# A minibinder against a ketosteroid isomerase homolog

This site on a ketosteroid isomerase homolog from Alphaproteobacteria poses a mixed chemical problem. Its strands place aromatic and aliphatic side chains among polar ones, so a binder must cover greasy surface without leaving buried hydrogen-bonding groups unpaired.

Target sequence: MSDIAELEAAENARCNALMNNDVDGLAAMLADDLAHVHLNGNVDGKDAYLAGVRDRFRFLSVRRDNLQIRVIGDTAVMIGDLIQQTRTLETNTDFDIKAVTTQVWARQNGKWTLNTCHNALPA

Starting binder, 67 residues: SEITRRARAILEELLEEAKAISGTGRVDASVLYSLAADARDDRSDDPEMREVMDVVDDLIDDALAPV

Predicted complex (target, then binder):
């Protein structure tokens, strides 16, 4: 399987883990030093991000469109559209969200893990 | 604080309006941002409301934090 195909499969697995609320599966896909940059510019580390997925949100649908992937050795940059519906549990409110999302993946011991995820509002 | 209380009340109104507009029971993020901009414009003659609307914008960003 090519690096591009592996990275596409990894991102698809990440989206599925979110939609299934599979927090342990998601944790296995994330670097220990993950930086997740939210739409508002707040930055979560791995534990804070996973706590949000576990306790604050449900991901009703998560889709990526128009992904462009650049592989540079054991690093990859993935950029494209994020289209999702999420539920905020505190208010029981469902949101339709669109973003342009950039991700940096790192290959370590033959496995791609997500190191950085940066979300921006589309133009 | 009183500013936060006022901001949360406004946010609740905007969320209800956004749900009514969509007709789906969901809040479209772009619609919510547009409603917040209109709410700020409607209150632009009241200097006390500037700080309140800044907090409304922060609360909207927090609500969209799942991304």
């Amino acid at each position: 399987m090519s690096d591009i195909a592996e990275l596409e499969a990894a991102e698809n697995a990440r989206c599925n883990a979110l939609m299934n609320n599979d927090v342990d599966g998601l944790a296995a896909m994330l670097a220990d030093d993950l930086a997740h940059v939210h739409l508002n510019g707040n930055v979560d580390g791995k534990d804070a991000y996973l706590a949000g997925v576990r306790d604050r949100f449900r991901f009703l649908s998560v889709r990526r469109d128009n992904l462009q992937i650049r592989v540079i050795g054991d690093t990859a940059v993935m950029i494209g559209d994020l289209i999702q519906q999420t539920r905020t549990l505190e208010t029981n409110t469902d949101f339709d969200i669109k973003a342009v999302t950039t991700q940096v993946w790192a290959r370590q011991n033959g496995k791609w893990t997500l190191n950085t995820c940066h979300n921006a509002l589309p133009a | 604080s009183e500013i936060t209380r006022r901001a949360r009340a406004i946010l609740e109104e905007l969320l209800e309006e956004a749900k009514a507009i969509s007709g789906t029971g969901r809040v479209d993020a772009s619609v919510l941002y547009s409603l917040a901009a209109d709410a700020r414009d409607d209150r632009s003659d009241d200097p006390e409301m500037r700080e309140v609307m800044d907090v409304v914008d922060d609360l909207i960003d927090d609500a969209l934090a799942p991304v």

All structures and binding outcomes here are computed predictions, not measurements. Each variant mutates the reference, meaning the best binder so far.

## Helix 1

The first mutation is L to W at position 15, where leucine rests against target F95. With this change, binding is likely to be far poorer. The model cannot place the variant reliably, so crowding by the indole is only a guess.

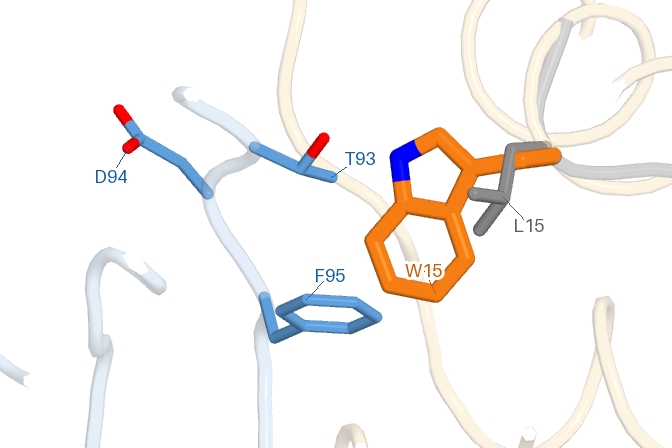
L to W at position 15, overlaid on the earlier pose, with the old side chain gray, the new one orange and target T93, D94 and F95 blue. In every panel, a dashed line is a polar contact in that particular model; the text goes by what most predictions agree on, which may be fewer bonds.

L to K at position 15 replaces the same leucine beside target F95. This variant is predicted to gain affinity and becomes the reference. K15 lies against target T93 and hydrogen-bonds to it, suggesting that a flexible chain with a polar tip suits this spot.

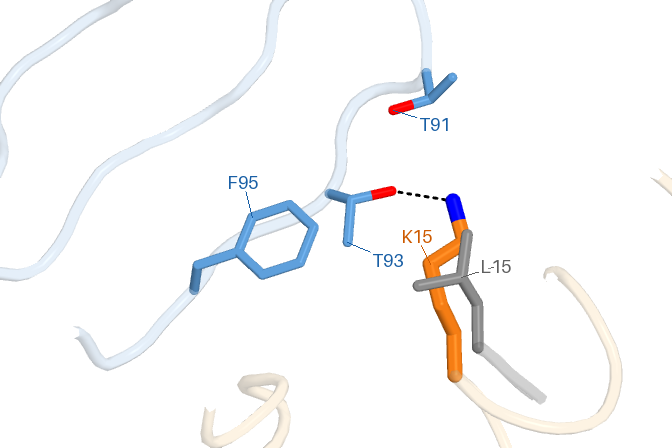
L to K at position 15, with target T91, T93 and F95.

## Helix 3, the tail and their surroundings

Next come V to L at position 27, L to F at 64 and P to R at 66. Binder V27 pairs with the backbone of target D94 and D96, L64 touches target F95 and I97, and P66 meets target F57, F59 and T86. Predicted recognition is far poorer than in the reference. L27 loses the D94 pairing, while R66 bridges to target D44 but approaches the like charge of target R56. Either drawback could contribute.

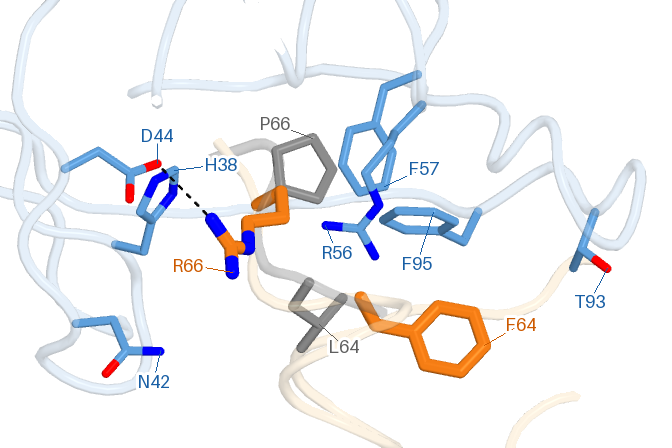
P to R at position 66 and L to F at 64, with target D44, R56, F57 and F95.

K to N at position 15 and P to S at 66 replace the partners of target T93 and of target F57, F59 and T86, respectively. The modeled interface is likely better than the reference's, and both mutations carry forward. N15 only grazes the target, but S66 keeps proline's packing partners and hydrogen-bonds to target Q84 and T86. Its hydroxyl may explain the gain, though it is not tested alone.

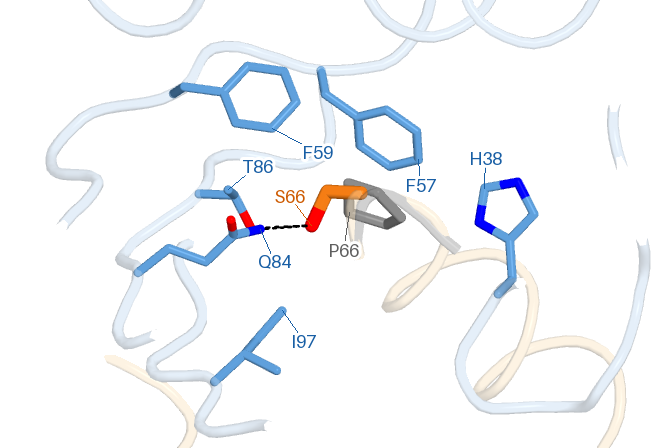
P to S at position 66, with target F57, F59, Q84 and T86.

N to D at position 15 accompanies A to V at 63. The asparagine brushes target T93 and F95; the alanine touches F95 and bonds through its backbone to target T88. Predicted binding verdict: much worse. V63 packs more widely but loses that bond, and binder V27 unpairs from target D94. A branched side chain may fit this helix poorly, although the new charge could also matter.

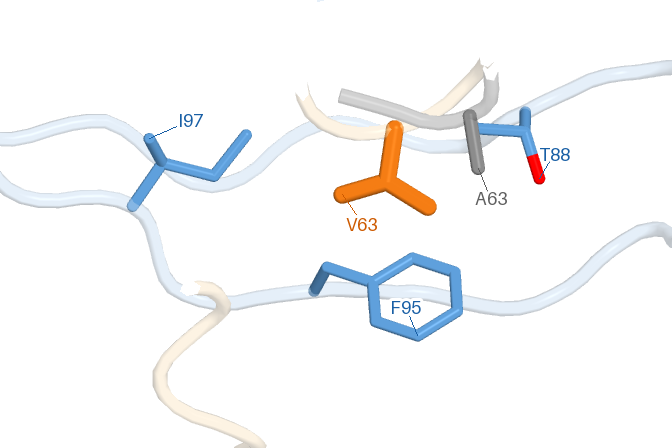
A to V at position 63, with target T88, F95 and I97.

Another variant combines N to K at position 15, S to K at 34 and A to Q at 63. Binder N15 and A63 sit by target F95, while S34 has no lasting contact. The predicted interaction benefits, making this the reference. K15 regains its bond to target T93, and Q63 keeps the bond to target T88 while adding one to T91. These threonines plausibly reward polar partners. K34 still has no steady partner.

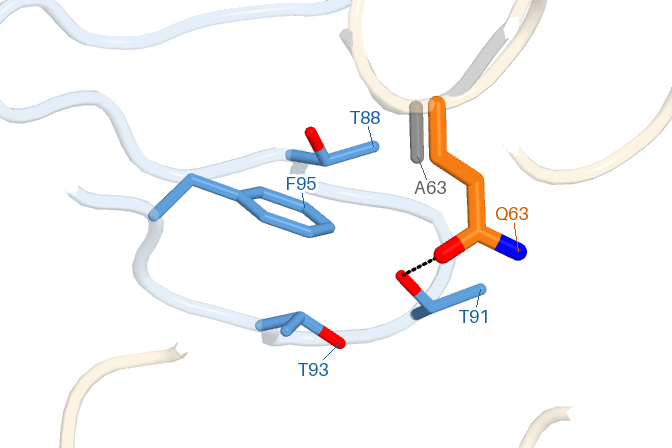
A to Q at position 63, with target T88, T91, T93 and F95.

## Position 27 and the C-terminal end

V to Y at position 27 joins A to M at 65 and V to Y at 67. Binder V27 lies on target T93 and F95, A65 on target F57, and V67 among target L39, Q84, I97 and N119. If these mutations are made, binding is likely to be much poorer. The pose shifts, Y67 moves toward target Y49, and position 27 loses its pairing with target D94. The larger residues probably cannot fit the original arrangement.

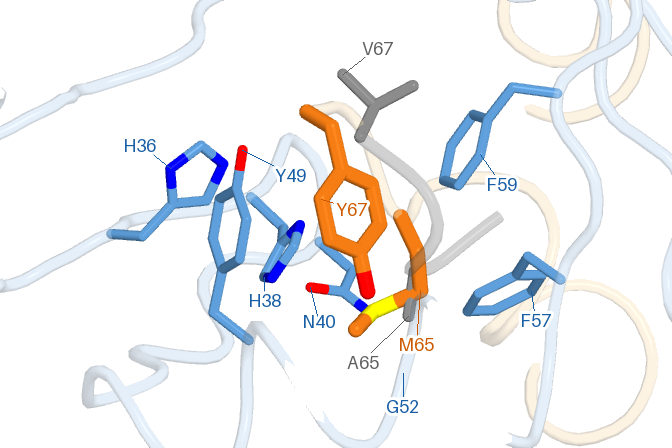
V to Y at position 67 and A to M at 65, with target H38, Y49, F57 and F59.

V to A at position 27 alters only the valine that covers target T93 and F95 and pairs with D94 and D96. The variant is expected to lose much affinity. A27 merely skims D96, and binder K15 lets go of T93. Valine's packing apparently holds the loop where its backbone can pair with the strand.

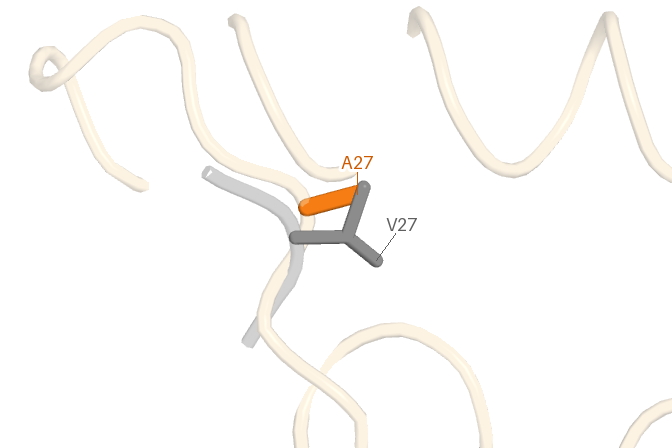
V to A at position 27, with the old binder overlaid on the new pose.

D to Y at position 61, D to A at 62 and V to P at 67 replace residues touching target N40, R56 and L39, respectively. Modeled recognition falls far below the reference's. Y61 still meets N40, but A62 gives up the salt bridge to R56, and P67 relocates toward target L18. Binder S66 leaves target F57 and F59, so a displaced tail may share the blame.

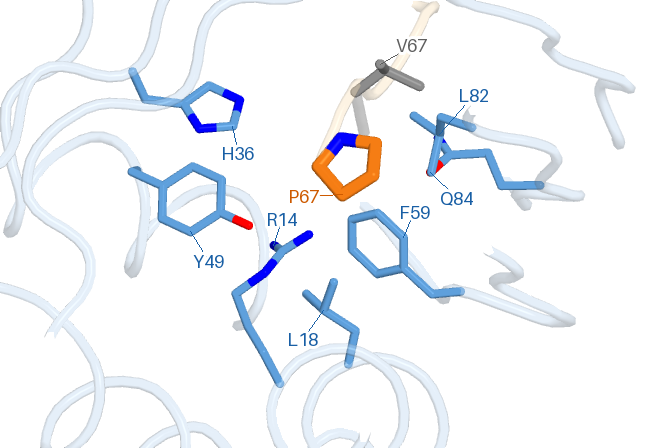
V to P at position 67, with the old binder on the new pose and target L18, H36, F59 and Q84.

## Side chains facing target T91, L121 and D96

Q to E at position 63 puts a charge on the residue contacting target T88, T91 and F95. The computed interface is about as good as the reference's, and glutamine stays. E63 keeps the same contacts, probably because either side chain can accept a hydrogen bond from T91.

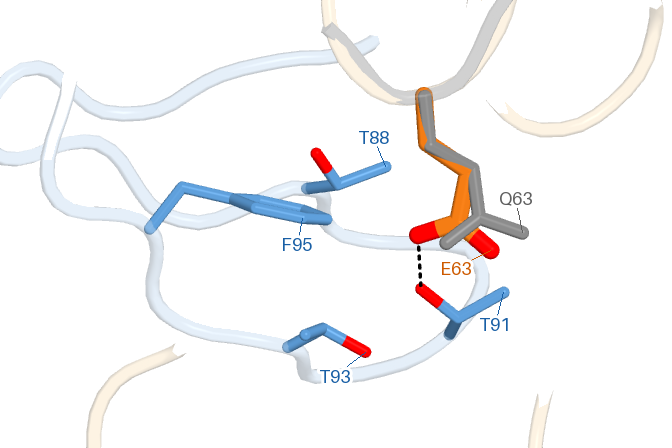
Q to E at position 63, with target T88, T91 and F95.

Y to I at position 33 replaces a helix 2 ring resting on target L121. Predicted binding verdict: steady, with tyrosine retained. Isoleucine also reaches L121, so this contact seems not to need an aromatic ring.

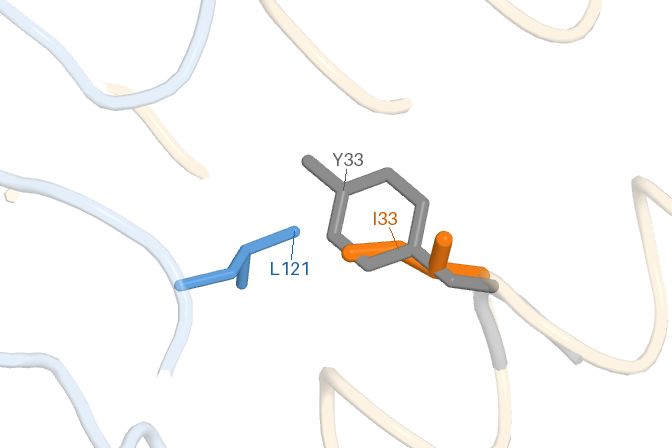
Y to I at position 33, with target L121.

R to L at position 26 removes a loop arginine that lies along target Q85, D94 and D96 and forms a salt bridge with D96. The modeled interaction is essentially unaffected, and the reference stands. Leucine keeps the packing without the bridge, suggesting that the charge adds little.

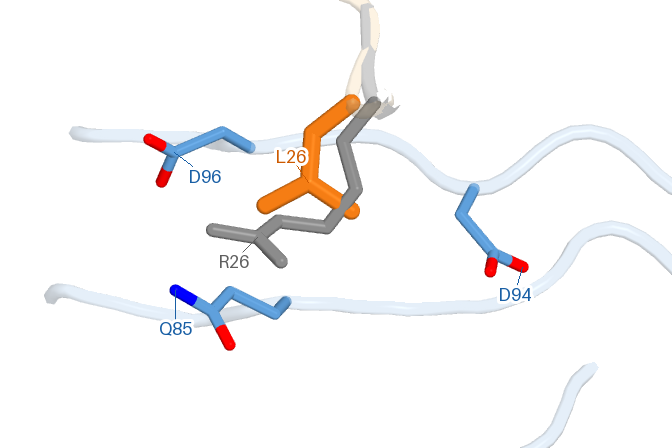
R to L at position 26, with target Q85, D94 and D96.

R to M at position 26 replaces that same partner of target D96. With methionine, binding is likely to be comparable, so arginine remains. M26 covers the same residues, again implying that packing suffices.

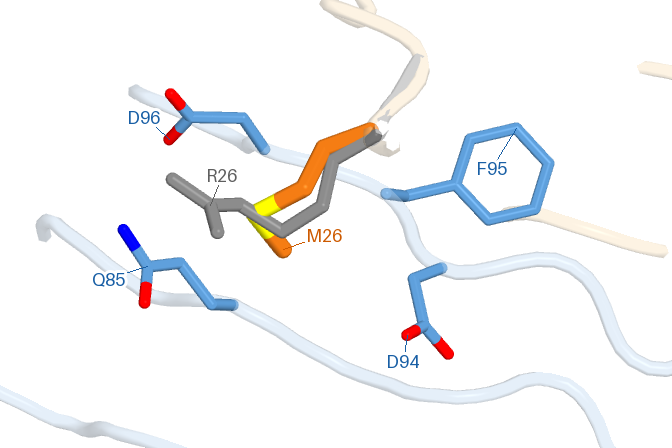
R to M at position 26, with target Q85, D94, F95 and D96.

## Helices 2 and 3 and the adjoining loops

T to V at position 24, Y to P at 33 and D to L at 62 alter a glancing contact with target D96, packing against target L121 and the bridge to target R56. The variant is predicted to lose a great deal of affinity. No dependable pose emerges to explain why, though proline may disrupt helix 2 and leucine cannot form a salt bridge.

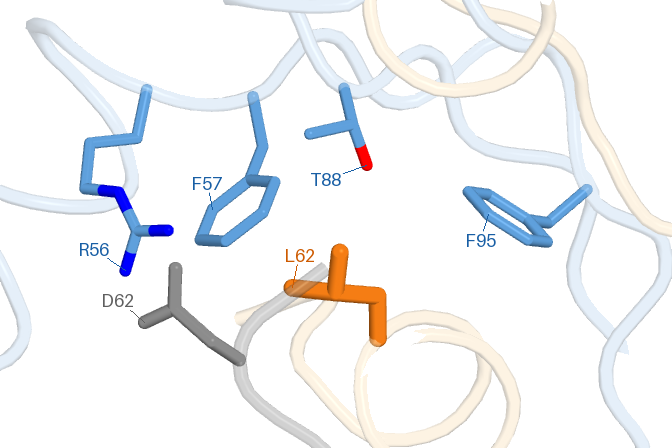
D to L at position 62, overlaid on the earlier pose, with target R56, F57, T88 and F95.

A to S at position 29 comes with Q to M at 63 and V to F at 67. Binder A29 and V67 both touch target I97, and Q63 bonds to target T91. Predicted recognition is far poorer than in the reference. S29 loses its I97 packing and M63 the T91 bond, while F67 reaches target A99. The losses may outweigh anything the ring adds.

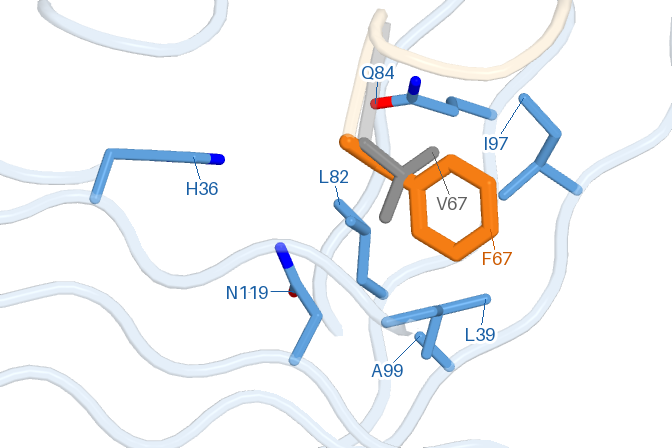
V to F at position 67, with target L39, I97, A99 and N119.

D to E at positions 61 and 62 and A to R at 65 lengthen residues facing target N40, R56 and F57, respectively. The modeled interface is likely far worse than the reference's. E62 preserves the salt bridge, but R65 brings positive charge near target R56, and binder L64 leaves target F95. Repulsion and extra bulk may unseat helix 3.

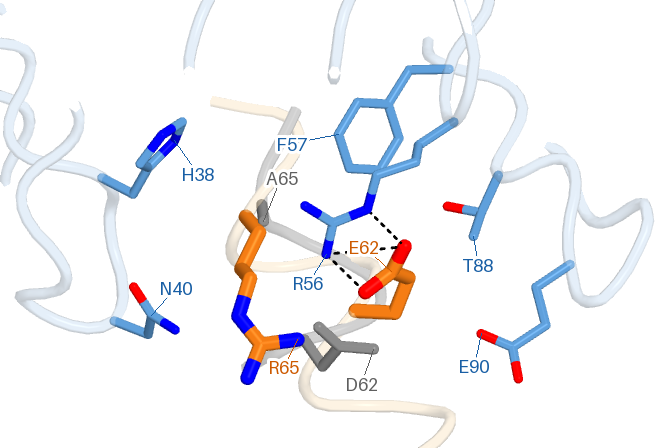
A to R at position 65 and D to E at 62, with target H38, R56, F57 and E90.

A to R at position 29, D to M at 62 and V to A at 67 change two contacts with target I97 and the bridge to target R56. The predicted interaction suffers. R29 keeps its backbone pairing, but M62 loses the bridge and A67 moves toward target F59 and L82. Lost charge pairing and a rearranged tail are both plausible causes.

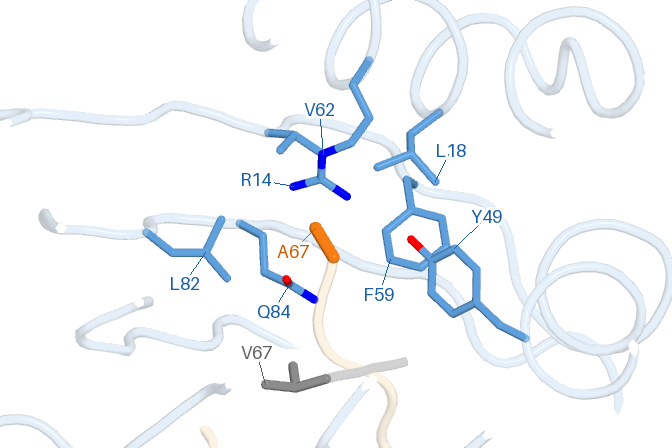
V to A at position 67, with the old binder on the new pose and target R14, Y49, F59 and L82.

## The whole interface

The best design carries L to K at position 15, S to K at 34, A to Q at 63 and P to S at 66. Its interface is confidently modeled, and it is predicted to bind far better than the start.

Final sequence: SEITRRARAILEELKEEAKAISGTGRVDASVLYKLAADARDDRSDDPEMREVMDVVDDLIDDQLASV

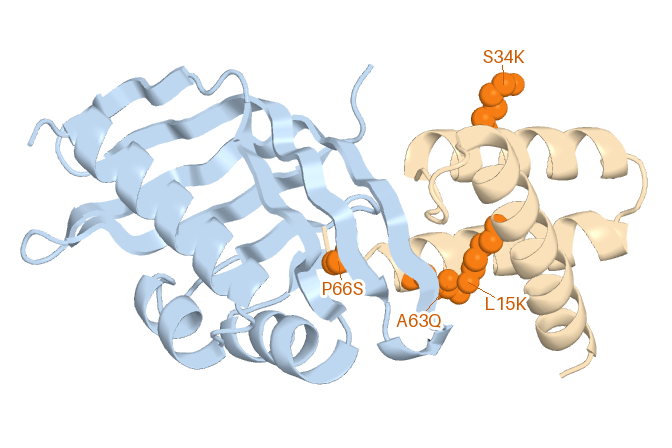
The final complex, with the target pale blue, the binder pale orange and side chains that differ from the start as orange spheres.

The predictions favor a binder whose backbone at positions 27 and 29 pairs with the target strand around D94 and D96. Valine at 27, covering target F95, and lysine at 15, reaching target T93, have the clearest support from single mutations. Position 63 accepts glutamine or glutamate beside target T91, position 26 tolerates leucine or methionine, and position 33 tolerates isoleucine.

Evidence for the rest comes from combined mutations and is less certain. It favors aspartate at 62 opposite target R56, leucine at 64 against target F95, and a compact tail of A65, S66 and V67 that mixes packing with hydrogen bonds. The predictions disfavor tryptophan at 15 and alanine at 27, along with combinations that enlarge binder V27, remove the acid at 62, replace V67 or put arginine near target R56.